# Reshaping a nanobody against a SnoaL-like domain-containing protein

A tryptophan sits on one strand of the target, a SnoaL-like domain-containing protein, in a site that mixes hydrophobic side chains with several glutamates and a lysine.

Target sequence: MSAKEIIKKFYDTDLAKDDSVIDMFHEDCVLHWNSSQGFTSLDKNGINHKLQEVREAFTSFNYKLSHLLQDENTVTARHTVYVTTIENPEQEEPLAHFISIWEVKDGKIYKGYEISQLLDDSTDNMTSFSEIKI

Starting nanobody: QVQLVETGGGLVQPGGSLRLSCTASGYINAFDTLNWVRQAPGKGLEWLSGIHLFFGVTYYVDSVKGRFTISRDNAKNTLYLQMNSLQPDDTAVYFCARGRSFRPGTGLDYWGQGTQVTVSS

In silico complex, binder last:
Amino acid sequence: MSAKEIIKKFYDTDLAKDDSVIDMFHEDCVLHWNSSQGFTSLDKNGINHKLQEVREAFTSFNYKLSHLLQDENTVTARHTVYVTTIENPEQEEPLAHFISIWEVKDGKIYKGYEISQLLDDSTDNMTSFSEIKI
Amino acid sequence: QVQLVETGGGLVQPGGSLRLSCTASGYINAFDTLNWVRQAPGKGLEWLSGIHLFFGVTYYVDSVKGRFTISRDNAKNTLYLQMNSLQPDDTAVYFCARGRSFRPGTGLDYWGQGTQVTVSS
């Protein structure tokens, strides 16, 4: 599978429902993530812990890509995450916008570099990523 | 099994300042919120401020914007509320609460016992 196909498969996965997603990650993987809290760096165990938190908090956790671009083993994704919560399982809502850069090694997700913006209720913020361009 | 303990309440003069602390123990999910809520004598609960743990974004009710500041120490799992320019109508029991919804002020399921703040001459 190409790097783009590997990353596409990850983004096609509902992270709230699939407890095997961590197996897509390289043993020596690292995720560098910037948010309003600042910078966080996670290894495979840290990533697995975040995936467990997703499964506990949400009944669905789905990506919607606007862009998925590949240069050799590097894949850039622009996307919005949509969730349903245990408290309100019938209403899907956008959670956050992301730009993510992934490196693939040995058929596994090896490095990630992400920035995120938490969404608010403003119409412009909620819809600004709605275009899908693959 | 989340336990929340508030400290830092007390008696203060009008115009004074206090800093409240809330120490959380037990499991808190990154997608939870931590919140400050108060109850004035004879009144209902009023949500004041919250922080989204995963994204670090802070929220305030309009009546306290500019006077109150929510923050947290990630290493100590401690939430703070810095309260400035306190007035007699800020007199209340102040609660720390965990929200199991990513939206601050909703889904509040674990509460501390509260700390009394009294603003009086």

Every structure and binding effect described here is computed, not measured. Numbering runs sequentially along each chain, without an antibody scheme. Each step alters the binding loops (CDRs) of the parent sequence, the best binder so far.

## Alanine 30 to asparagine, phenylalanine 55 to tyrosine

In CDR1, Ala30's backbone hydrogen-bonds to target Glu53. In CDR2, Phe55 lies against target Leu95, Ala96 and Leu118 and bonds backbone to backbone with Gln37. With these replacements, predicted affinity falls. The variant cannot be placed reliably, so contacts offer no explanation.

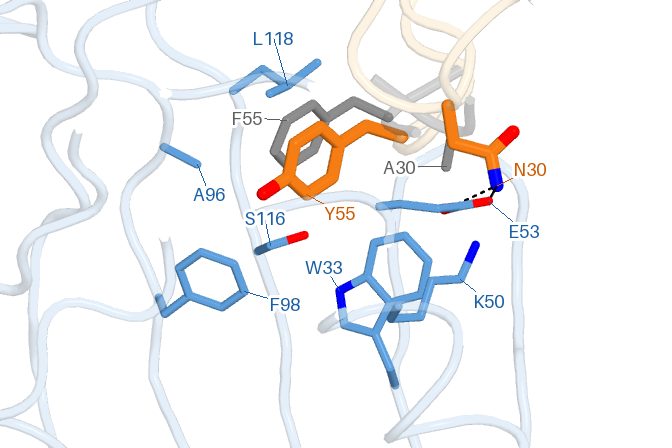
Binder replacements Asn30 and Tyr55 (old side chains gray, new orange) appear with target Trp33, Glu53 and Leu118 (blue). Dashes in these pictures mark polar contacts in a single prediction; a bond that most other predictions lack is treated as absent in the text.

## Phenylalanine 31 to isoleucine, phenylalanine 54 to serine

Binder Phe31 touches target Glu53, Val54, Ala57 and Phe58, while binder Phe54 meets target Trp33 and Lys50. The variant's predicted binding underperforms the parent sequence. Its position is uncertain, but removing both rings may sacrifice buried surface.

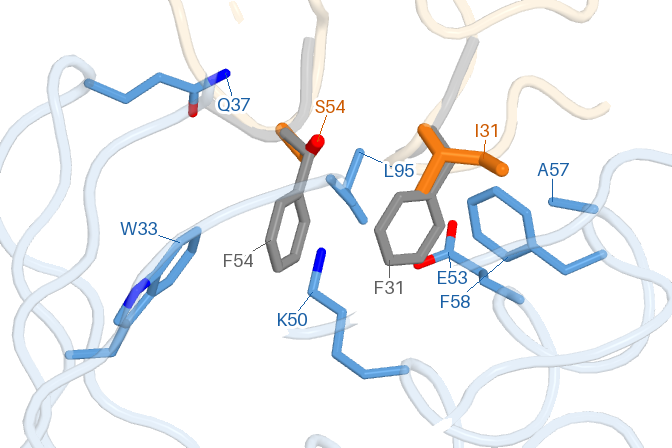
Replacements Ile31 and Ser54 are overlaid on the parent pose beside target Trp33, Lys50 and Phe58.

## Alanine 30 to serine, phenylalanine 102 to tyrosine

Binder Ala30 offers target Glu53 only its backbone, and Phe102 in CDR3 rests on target Leu95. The variant is predicted to be an improved binder and becomes the parent sequence.

Ser30 keeps the backbone bond and adds hydrogen bonds to target Lys50 and Glu53, while Tyr102 still meets Leu95. A small hydroxyl that both donates and accepts hydrogen bonds plausibly suits this charged helix, although neither replacement is tested alone.

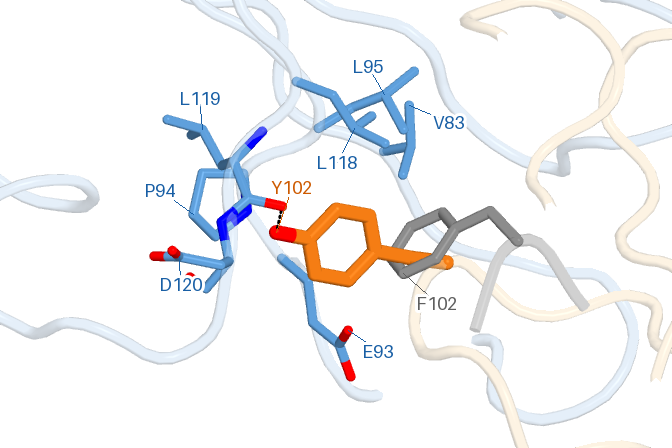
Replacement Tyr102 appears with target Val83, Glu93 and Leu95.

## Serine 30 to histidine, serine 101 to leucine

Binder Ser30 bonds to target Lys50 and Glu53, whereas Ser101 in CDR3 has no consistent partner. Once the binder is modified, its computed affinity falls sharply. No dependable pose emerges. Histidine may be too bulky for the serine's place, but the leucine could also contribute.

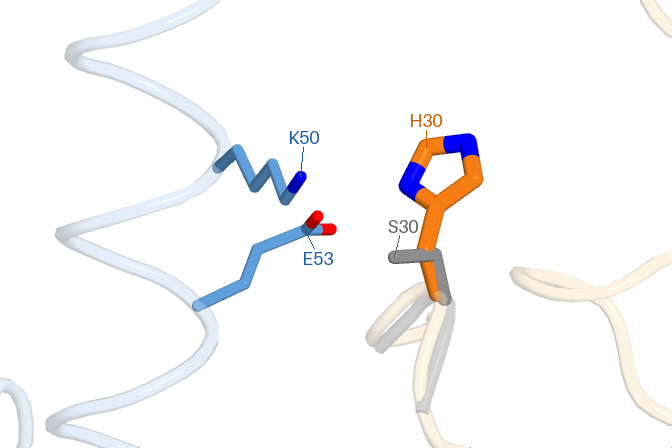
Replacement His30 appears with target Lys50 and Glu53.

## Serine 30 to aspartate, phenylalanine 31 to isoleucine

Both original residues engage the target helix around Glu53. This variant's modelled binding greatly underperforms the parent sequence, and its placement is unresolved. Aspartate may repel that glutamate, and isoleucine may cover the helix less well than a flat ring.

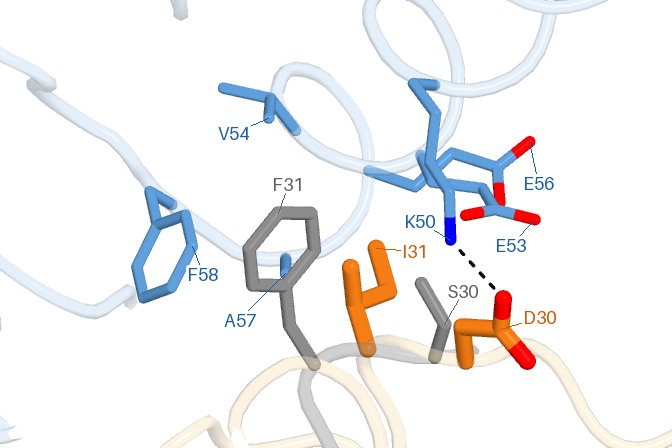
Replacements Asp30 and Ile31 appear with target Lys50, Glu53 and Phe58.

## Phenylalanine 54 to histidine, phenylalanine 55 to leucine

Binder Phe54 contacts target Trp33 and Lys50, and binder Phe55 now spans target Trp33, Leu95, Ala96 and Leu118. The variant behaves as a compromised binder in the prediction.

His54 retains only Trp33. Leu55 keeps Trp33 and Leu118 and makes a backbone bond to target Gln37, but leaves Leu95 and Ala96. The reduced packing probably outweighs new CDR1 contacts with the target helix.

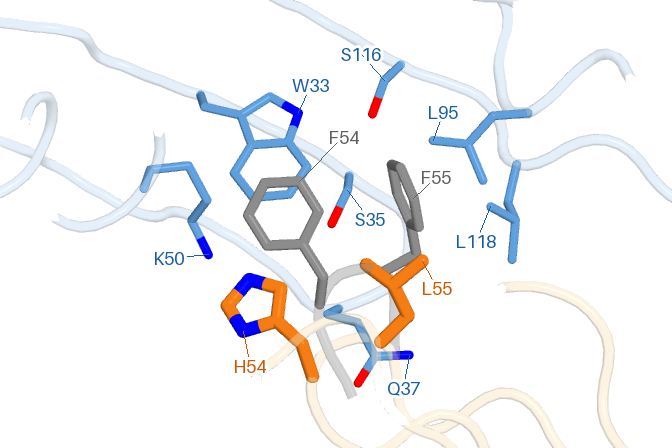
Replacements His54 and Leu55 appear with target Trp33, Leu95 and Leu118.

## Asparagine 29 to histidine, tyrosine 102 to phenylalanine

Asn29 in CDR1 lies against target Glu53 and hydrogen-bonds to its backbone; binder Tyr102 touches target Leu95. Through these replacements, predicted affinity drops steeply, leaving no trustworthy pose. Because the starting binder accommodates Phe102, suspicion falls mainly on His29.

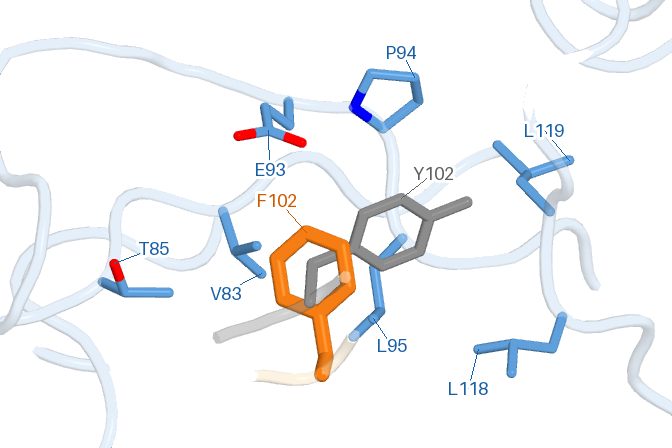
Replacement Phe102 appears with target Val83, Glu93 and Leu95.

## Asparagine 29 to tyrosine, arginine 103 to tyrosine

Binder Asn29 holds the backbone of target Glu53, and Arg103 in CDR3 forms salt bridges with target Glu93 and Asp121. The variant's computed binding trails the parent sequence by far. Its geometry is uncertain, but tyrosine lacks arginine's charge and may not fit where the compact amide does.

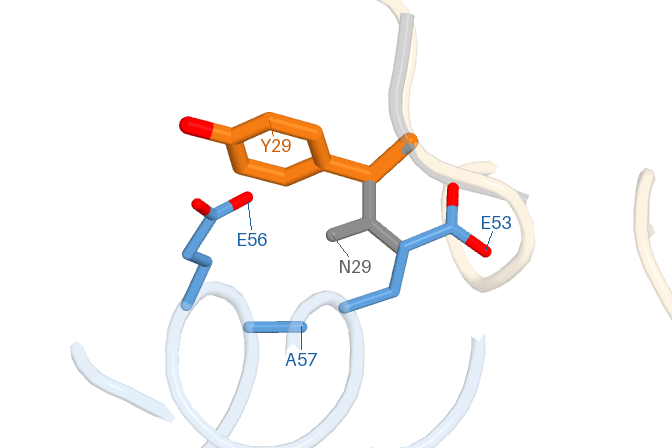
Replacement Tyr29 is overlaid on the parent pose beside target Glu53, Glu56 and Ala57.

## Aspartate 32 to tyrosine, threonine 33 to serine

Neither original CDR1 residue touches the target consistently. The variant is predicted to be a greatly improved binder, and both replacements are carried forward.

Tyr32 settles against target Ala57, while Ser33 remains without a partner. Binder Tyr27 trades its hydrogen bond to target Glu56 for one to Glu53 and gains packing against His49 and Glu53. Added helix coverage and removal of a negative charge near glutamates are likely reasons, though Ser33 may help indirectly.

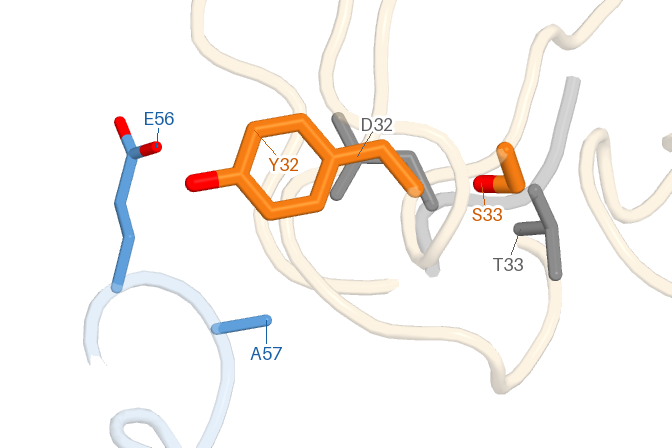
Replacements Tyr32 and Ser33 appear with target Glu56 and Ala57.

## Phenylalanine 54 to glutamate, serine 101 to histidine

Binder Phe54 rests against target Trp33 and Lys50, and binder Ser101 grazes target Thr85 and Glu87. With these replacements, predicted affinity holds steady, so the parent sequence stays.

Glu54 keeps Trp33 and forms a salt bridge with Lys50. His101 presses against Thr85 and Glu87, hydrogen-bonding to the former, while binder Tyr102 loses its packing against target Glu93. Gains and losses may cancel.

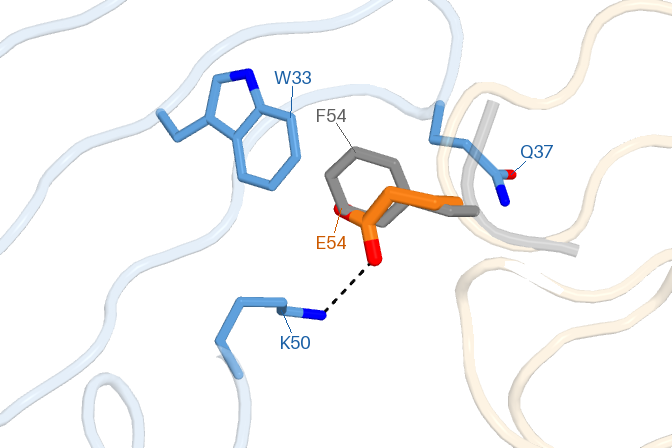
Replacement Glu54 appears with target Trp33, Gln37 and Lys50.

## Histidine 52 to aspartate, threonine 106 to arginine

Neither His52 in CDR2 nor Thr106 in CDR3 has a lasting target contact in the parent sequence. The variant's modelled binding parallels the parent's, and it is not kept.

Asp52 brushes target Leu118, Arg106 pairs with target Glu93, and binder Phe55 gains a backbone bond to target Gln37. Binder Tyr102 again loses its packing against Glu93, perhaps offsetting the new salt bridge.

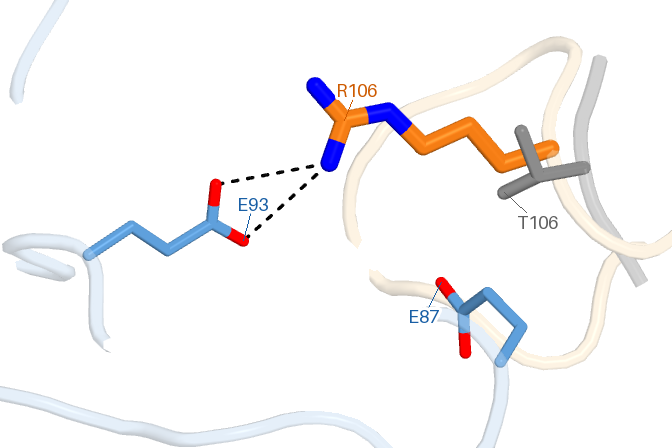
Replacement Arg106 appears with target Glu87 and Glu93.

## Histidine 52 to aspartate, tyrosine 102 to phenylalanine

Binder His52 lacks a steady partner, while Tyr102 by now nestles among target Phe58, Val83, Thr85, Glu93 and Leu95, hydrogen-bonding to Glu93. The variant behaves as an improved binder in the calculation and becomes the parent sequence.

Phe102 keeps the packing without the hydrogen bond, and Asp52 only skims target Leu118. The hydroxyl seems dispensable in this largely nonpolar patch, but the contacts do not clearly explain the gain.

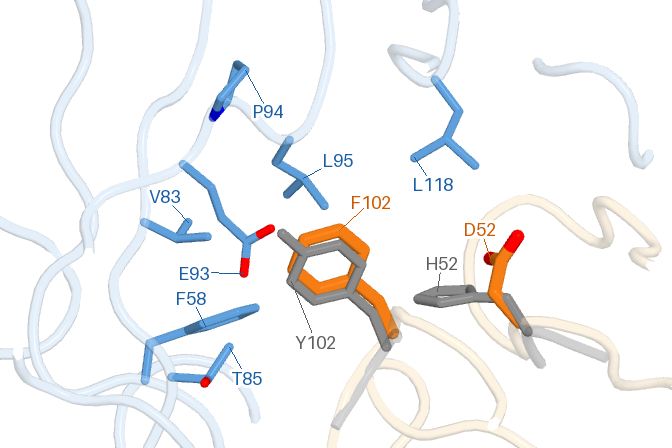
Replacements Asp52 and Phe102 appear with target Phe58, Val83, Leu95 and Leu118.

## Aspartate 52 to leucine, phenylalanine 102 to alanine

Binder Asp52 just reaches target Leu118, while Phe102 covers the patch around target Val83. With the binder so modified, expected affinity falls sharply.

Leu52 finds no stable contact, Ala102 merely grazes target Thr85, and binder Arg100 loses its packing against target Glu87. Losing the ring is the likelier cause, since a methyl group cannot cover the same surface.

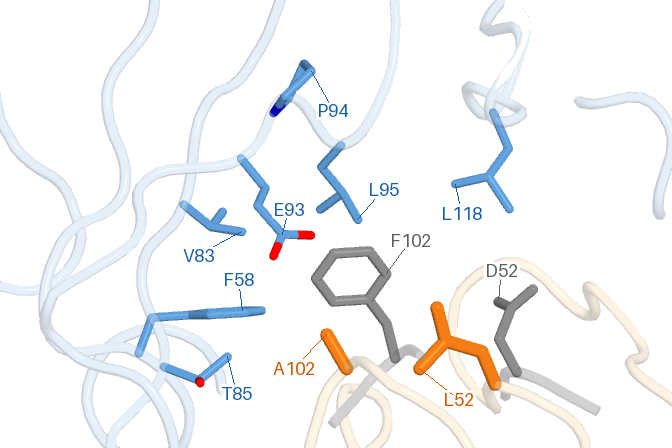
Replacements Leu52 and Ala102 appear with target Phe58, Thr85, Leu95 and Leu118.

## Asparagine 29 to aspartate, phenylalanine 31 to lysine

Binder Asn29 bonds to target Glu56 and the Glu53 backbone; binder Phe31 touches target Lys50, Glu53, Val54 and Phe58. The variant's predicted binding falls far short of the parent sequence, with no reliable placement. Aspartate may be repelled by the glutamates, and lysine may bring charge onto a nonpolar surface.

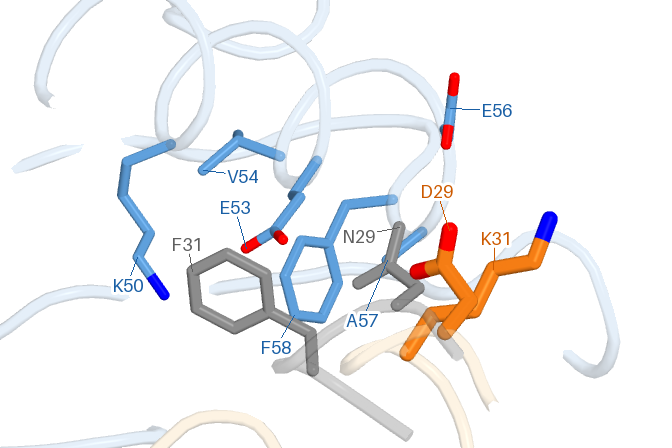
Replacements Asp29 and Lys31 appear with target Glu53, Val54, Glu56 and Phe58.

## Isoleucine 28 to methionine, phenylalanine 55 to isoleucine

Ile28 in CDR1 brushes target Glu53. Binder Phe55 covers target Trp33, Leu95, Ala96 and Leu118, with a backbone bond to Ser36. The variant is modelled as a compromised binder and is set aside.

Met28 remains peripheral, Ile55 retains only Leu118, and contacts shift elsewhere in both loops. The branched side chain probably cannot match the ring's reach.

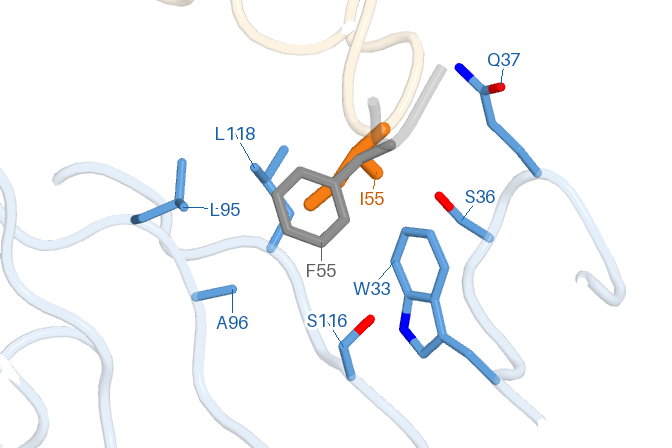
Replacement Ile55 appears with target Trp33, Leu95, Ala96 and Leu118.

## The resulting design and the target's preferences

The best design carries alanine 30 to serine, aspartate 32 to tyrosine, threonine 33 to serine and histidine 52 to aspartate, with position 102 back at phenylalanine. It is predicted to bind far better than the starting nanobody, through a confidently modelled interface.

Final sequence: QVQLVETGGGLVQPGGSLRLSCTASGYINSFYSLNWVRQAPGKGLEWLSGIDLFFGVTYYVDSVKGRFTISRDNAKNTLYLQMNSLQPDDTAVYFCARGRSFRPGTGLDYWGQGTQVTVSS

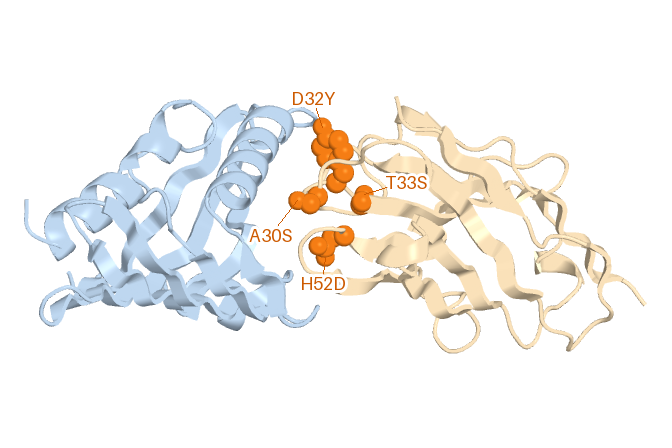
The final complex shows the target in pale blue and the binder in pale orange, with side chains that differ from the start as orange spheres.

Along the target helix, the predictions favor compact, neutral hydrogen-bonding residues at binder positions 29 and 30, namely asparagine and serine, flanked by aromatic Tyr27, Phe31 and Tyr32. They favor phenylalanine at binder position 55, spanning target Trp33 to Leu118, and a ring at 102, against target Phe58, Val83 and Leu95. Binder Arg100 and Arg103 supply positive charge for target Glu87 and Glu93. At binder position 54, phenylalanine and apparently glutamate both serve, each reaching target Trp33 and Lys50.

Because the replacements come in pairs, these individual roles remain inferences. The predictions argue against bulk or negative charge at binder positions 29 and 30, and against giving up the rings at 31, 55 and 102. They also suggest that an extra salt bridge may bring little when packing is lost elsewhere.